The target is the DUF7344 domain-containing protein from Haloferax mediterranei.

Target sequence: MRKAMELLNRLRDHLEQEREETASTPISTDDAYAVLANERRRRIIEYLVTNDTGDPIEVRAIVAHLVELGEDRNAAYASALQSHCPKLAESQLVEYDGRSKAVLVLPSLHRLYDAHDAFTGELG

Starting binder: MEDLFAGLSPKERAELAIELAYIVEDEVNREDSLSPGEKYRLEFDARVYFGRLHRRYEREYERERAA

Structure prediction before any mutation:
Amino acid sequence: MRKAMELLNRLRDHLEQEREETASTPISTDDAYAVLANERRRRIIEYLVTNDTGDPIEVRAIVAHLVELGEDRNAAYASALQSHCPKLAESQLVEYDGRSKAVLVLPSLHRLYDAHDAFTGELG
Amino acid sequence: MEDLFAGLSPKERAELAIELAYIVEDEVNREDSLSPGEKYRLEFDARVYFGRLHRRYEREYERERAA
């Protein structure tokens, strides 16, 4: 009991520190372009940033949004679980739990989206 | 947190990472002072963190077998 509570407390402290460190880590230019090179992934990123409350967002909510945009539910769901969410996590833009199928938005994702929006705005 | 794995082989570390995730989830579920939302968030955090460690130690185990 006391050992398990101690473990829980250590985990909370460690994760808070790790998230703070990740929040300050820059994304490489190559990673940024690779992440932004896919239309479905850009739609996922926009949804996540727009709906970020600090709590994990379920993949099914992401997929429901993609279906509202006209995408096939099964294809959107499979690619989100198997490709897009893992790729965002690999680039430290989100934390992704494949068991609960949920995504936690990290501050770096907001920075990436803001840079993308600014970039496209300068083109116009 | 890496001190929890001191002295263990990569295979043992991979197994412990899985066990620790379950231990944390069990303790979270028993903690009456946590709201359902807080429990969900802590379980999410534990699965992400220990899942990452498990994958790292599995890769180390595979490297040892290949050598």

Every structure and binding effect described here is a computational prediction, not a measurement.

What does I23Q do in the binder's first helix, where Ile23 only grazes the target's Ala4 and Leu7? It is predicted to be harmless, and the starting binder remains the working design. Gln23 still brushes Leu7. With the isoleucine so loosely engaged in this design, there is probably little to lose.

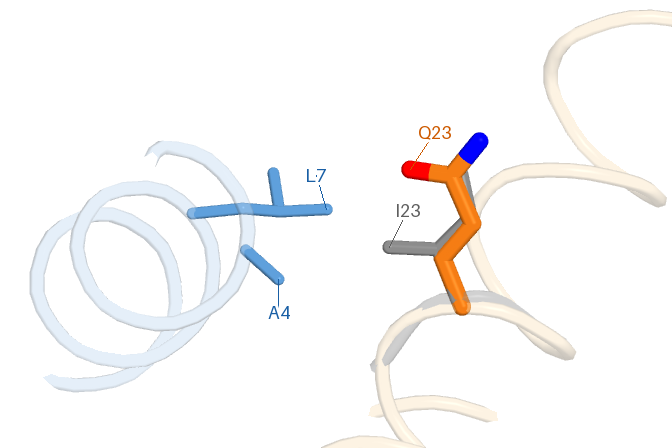
I23Q beside the target's Ala4 and Leu7, with the old side chain gray, the new one orange and target residues blue. In every panel, a dashed line is a polar contact in that particular model; the discussion ignores those that don't recur across predictions.

How does I18T fare in the same helix, where Ile18 has no lasting contact with the target? Predicted affinity hardly moves, and the edit is not kept. Thr18 makes no steady contact either, which may explain the indifference, although the binder's Val24 loses its contact with the target's Leu11.

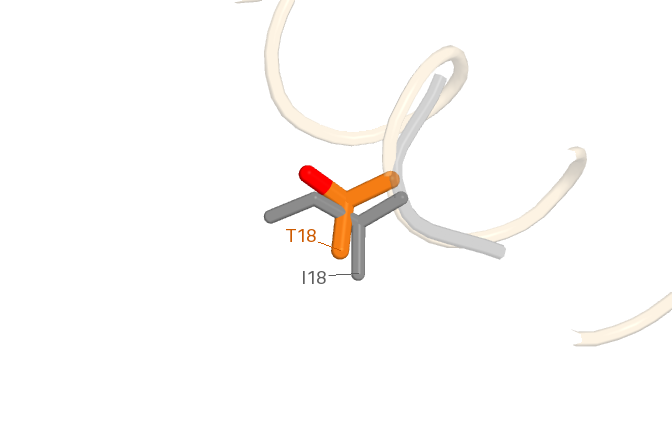
I18T, with no target residue near enough to be drawn.

In the binder's second helix, Phe44 lies against the target's Pro56, Glu95, Asp97, Ala102 and Leu104. What comes of F44H? The variant ranks worse and is set aside. The model cannot place it on the target with confidence. Histidine is smaller and more polar, and likely a poor substitute for a phenyl ring covering proline, alanine and leucine.

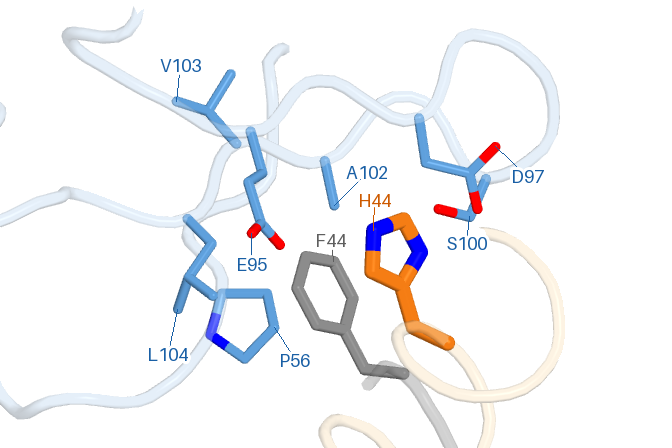
F44H with the target's Pro56, Glu95, Asp97, Ser100, Ala102, Val103 and Leu104.

What about D45S, where the binder's Asp45 touches the target's Leu15 and forms a salt bridge with Arg19, close to Glu95? Predicted affinity rises sharply, and this becomes the working design. Ser45 keeps the Leu15 contact, and relief from repulsion by Glu95 plausibly outweighs the lost salt bridge. Elsewhere, the binder's Ile23 settles against Ala4 and Leu7 and its Leu4 against Arg10, while its Arg41 leaves Leu104.

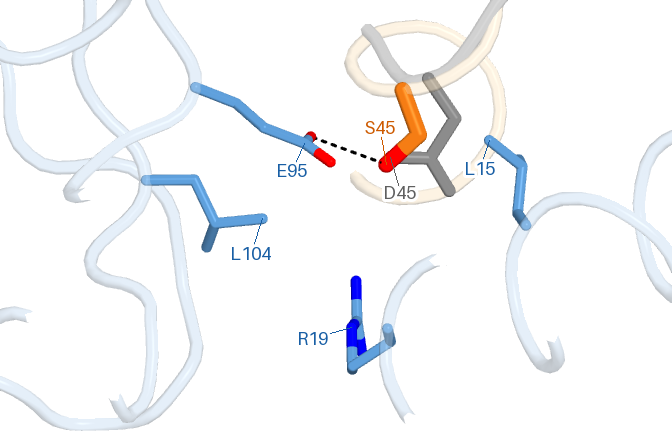
D45S with the target's Leu15, Arg19, Glu95 and Leu104.

Gly51, in the binder's second helix, has no steady partner on the target. What is the effect of G51Q? It brings a predicted gain and is carried forward. Gln51 just reaches the target's Asp97, while the binder's Ser45 slips off Leu15. So light a touch explains little, and replacing a flexible glycine may also steady the helix.

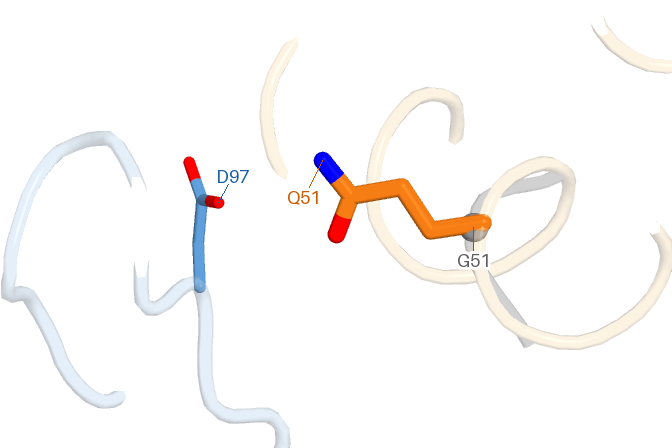
G51Q with the target's Asp97.

What happens with E27P, in the binder's first helix, where Glu27 rests on the target's Ala4, Met5 and Leu8? The variant is far less likely to bind, by the model, and is dropped. Pro27 only skims Leu8, and the binder's Val24 and Val28 lose their leucine contacts, though new contacts form elsewhere. Proline lacks the backbone hydrogen a helix needs, so it probably distorts this stretch.

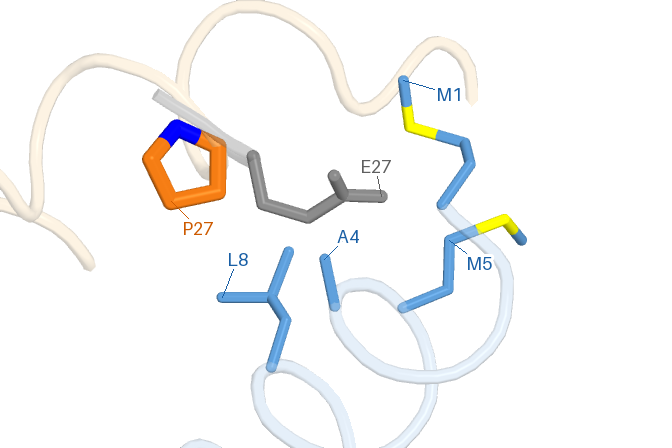
E27P with the target's Met1, Ala4, Met5 and Leu8.

The binder's Met1 sits in its opening loop, against the target's Arg10, Leu11 and His14. How does M1I compare? It is a predicted loss, so methionine stays. Ile1 touches the same residues, leaving the contacts no help as an explanation. A flexible, unbranched chain may simply fit better.

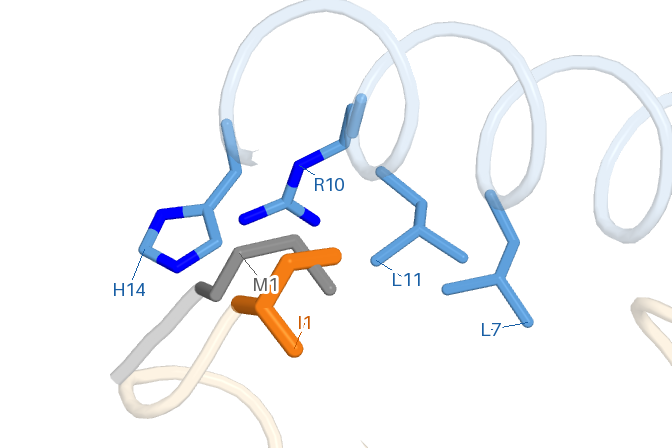
M1I with the target's Leu7, Arg10, Leu11 and His14.

And L4A, in the same loop, where the binder's Leu4 now lightly touches the target's Leu7 and Arg10? This edit is predicted to be very harmful and is discarded. No reliable bound arrangement emerges. Such faint contacts do not account for so large an effect, but the leucine may help hold the loop in shape.

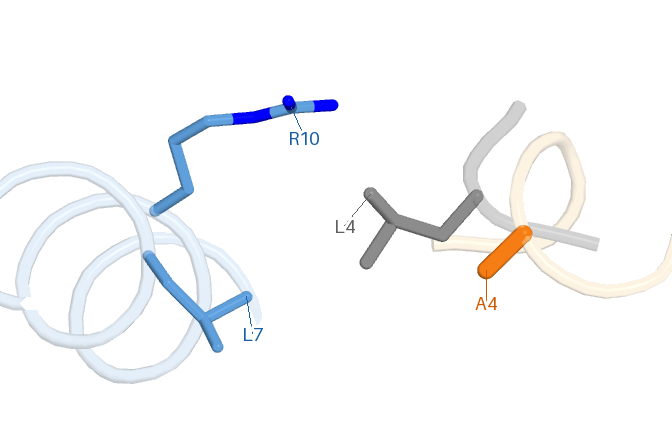
L4A with the target's Leu7 and Arg10.

Where does L42A lead, given that Leu42 in the binder's second helix nestles against the target's Leu8 and Arg12? Predicted affinity falls steeply, and the working design stands. Ala42 has no steady target contact, and the binder's Ser45 loses a hydrogen bond to Glu95. A methyl group seems too short to fill the space, and a salt bridge gained between the binder's Glu25 and the target's Arg99 does not compensate.

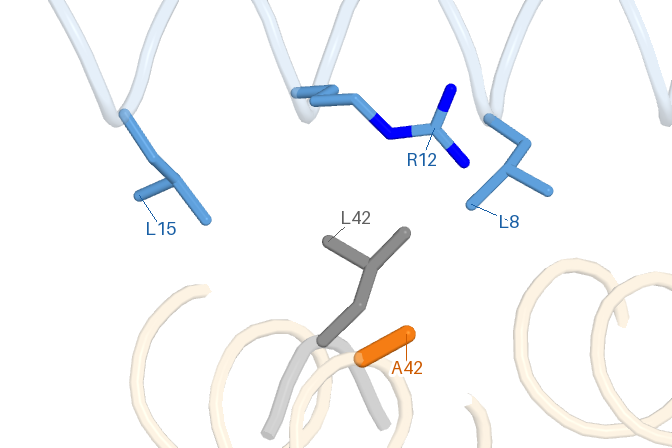
L42A with the target's Leu8, Arg12 and Leu15.

Tyr40, on that same binder helix, leans on the target's Pro56. What does Y40I do? The variant ranks better and takes over as the working design. Ile40 leans on Pro56 too, so the contacts leave the gain unexplained. A compact nonpolar side chain may suit the proline better than a large ring bearing a hydroxyl.

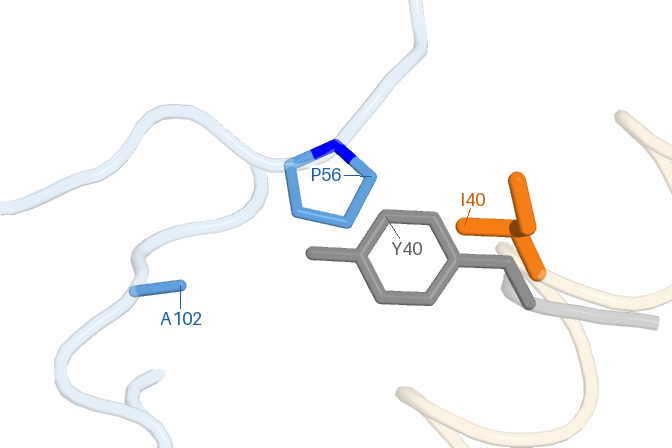
Y40I with the target's Pro56 and Ala102.

What is the result of V24A, where Val24 in the binder's first helix meets the target's Leu7 and Leu11? A large predicted loss follows, and valine is retained. Ala24 scarcely reaches Leu11, and the binder's Ile23, Glu27 and Val28 each lose a contact, while its Glu31 and Ala46 each gain one. The valine's bulk probably seats this helix against the target's leucines.

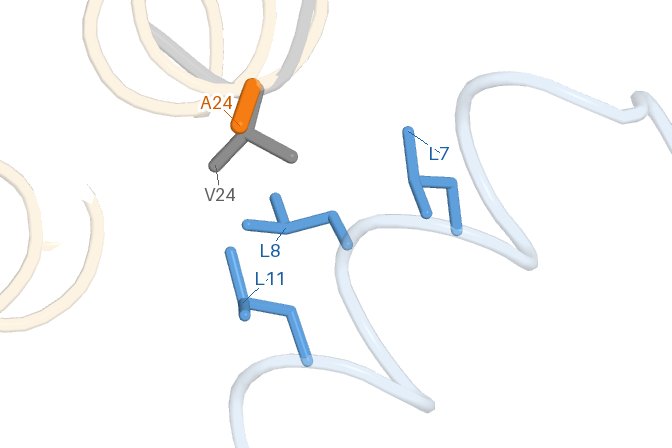
V24A with the target's Leu7, Leu8 and Leu11.

How does I23Q fare in the current working design, where Ile23 sits firmly against the target's Ala4 and Leu7? This time predicted affinity falls, and the edit is rejected. Gln23 again only brushes Leu7. The isoleucine now has real nonpolar packing to give up, which likely explains why an edit that was once neutral has become costly.

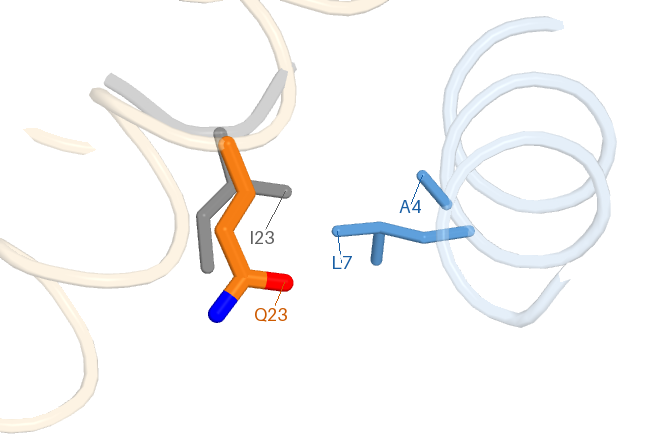
I23Q in the working design, with the target's Ala4 and Leu7.

Phe50, in the binder's second helix, presses on the target's Leu11. What follows from F50Q? By the model, the variant is much less likely to bind, and it goes no further. Its position on the target is uncertain. A polar amide presumably cannot replace a wholly nonpolar ring against leucine.

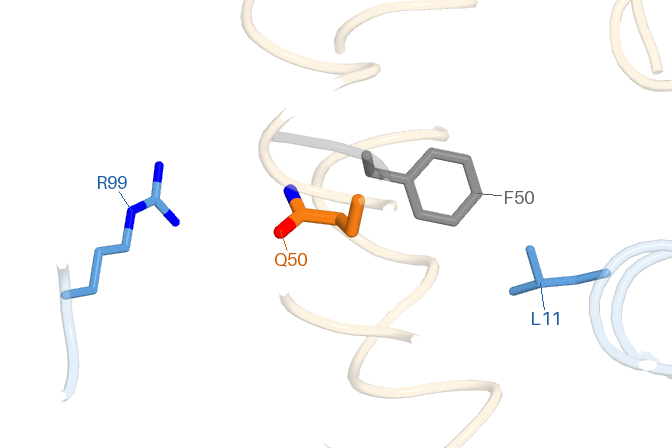
F50Q with the target's Leu11 and Arg99.

What of F50Y, which adds a hydroxyl to that ring beside the target's Leu11? It also ranks far worse, so phenylalanine stays. Tyr50 still touches Leu11, and the contacts offer no clear cause. Together with the glutamine result, this suggests a snug, oily site that tolerates polar groups poorly.

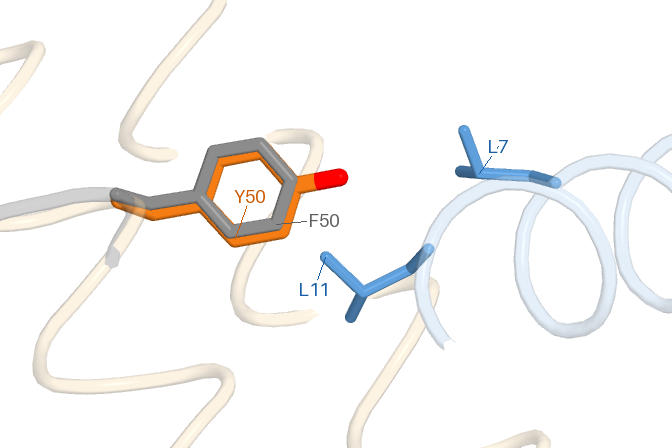
F50Y with the target's Leu7 and Leu11.

What does M1F do where the binder's Met1 meets the target's Arg10, Leu11 and His14? It is predicted to be harmful and is not adopted. Phe1 keeps those contacts and adds Leu7, so touching more residues is no guarantee of a gain. Like isoleucine, the ring may be less adaptable here than methionine.

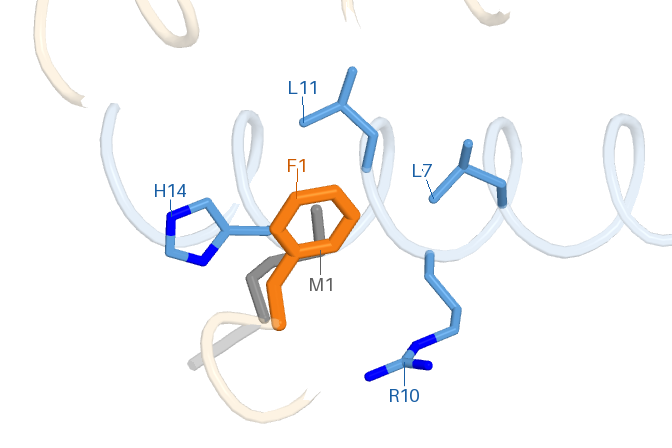
M1F with the target's Leu7, Arg10, Leu11 and His14.

Val48, in the binder's second helix, faces the target's strand at Glu95 and Asp97. How does V48A turn out? The edit is predicted to be helpful and joins the working design. Ala48 touches Glu95 and Tyr96. The binder's Tyr22 and Glu25 engage Arg99 and its Arg41 hydrogen-bonds to the backbone of Gly54, though its Ile23 leaves Leu7 and its Ile40 leaves Pro56. Alanine favors helices, and its small size may let this one settle closer to the strand.

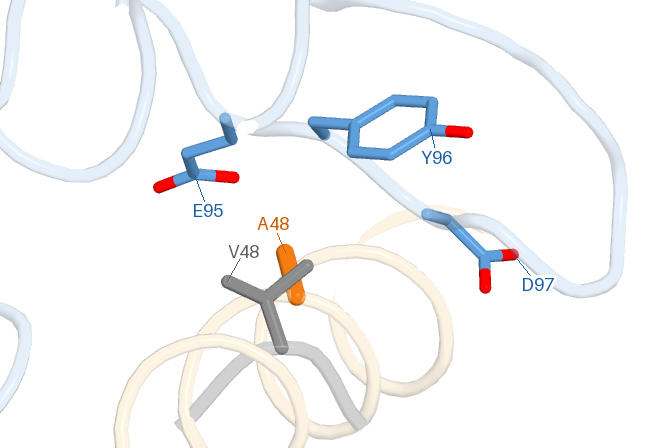
V48A with the target's Glu95, Tyr96 and Asp97.

The best design overall carries Y40I/D45S/V48A/G51Q. It ranks far better than the start, and its interface is predicted with confidence.

Final binder: MEDLFAGLSPKERAELAIELAYIVEDEVNREDSLSPGEKIRLEFSARAYFQRLHRRYEREYERERAA

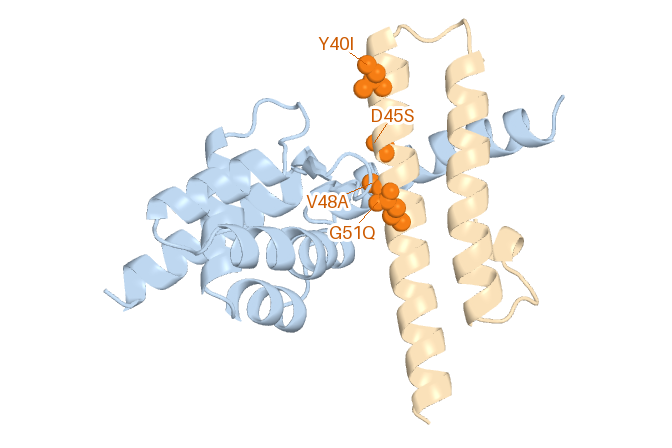
The whole final complex, with the target pale blue, the binder pale orange and the side chains that differ from the start as orange spheres.

So what does this target want from a binder? Along its helical stretch of Ala4, Leu7, Leu8 and Leu11, the predictions favor nonpolar side chains: the binder's Met1, Ile23, Val24, Leu42 and Phe50, supported by Leu4. On the target's patch of Pro56, Ala102 and Leu104, they favor Phe44, with isoleucine over tyrosine at nearby position 40.

Near the target's acidic Glu95 and Asp97, they favor uncharged residues at binder positions 45, 48 and 51. In the final model, Ser45 hydrogen-bonds to Arg19 and Glu95, Ala48 lies against the strand, and Gln51 hydrogen-bonds to Asp97 and the backbone of Gly98. Salt bridges also appear, such as those from the binder's Arg47, Arg52 and Arg56 to the target's Asp97, Glu18 and Glu90, but no variant tests them.

The predictions argue against an acidic residue at binder position 45, proline at 27, alanine at 4, 24 or 42, isoleucine or phenylalanine at 1, and more polar replacements at 44, 50 and, once it is well packed, 23.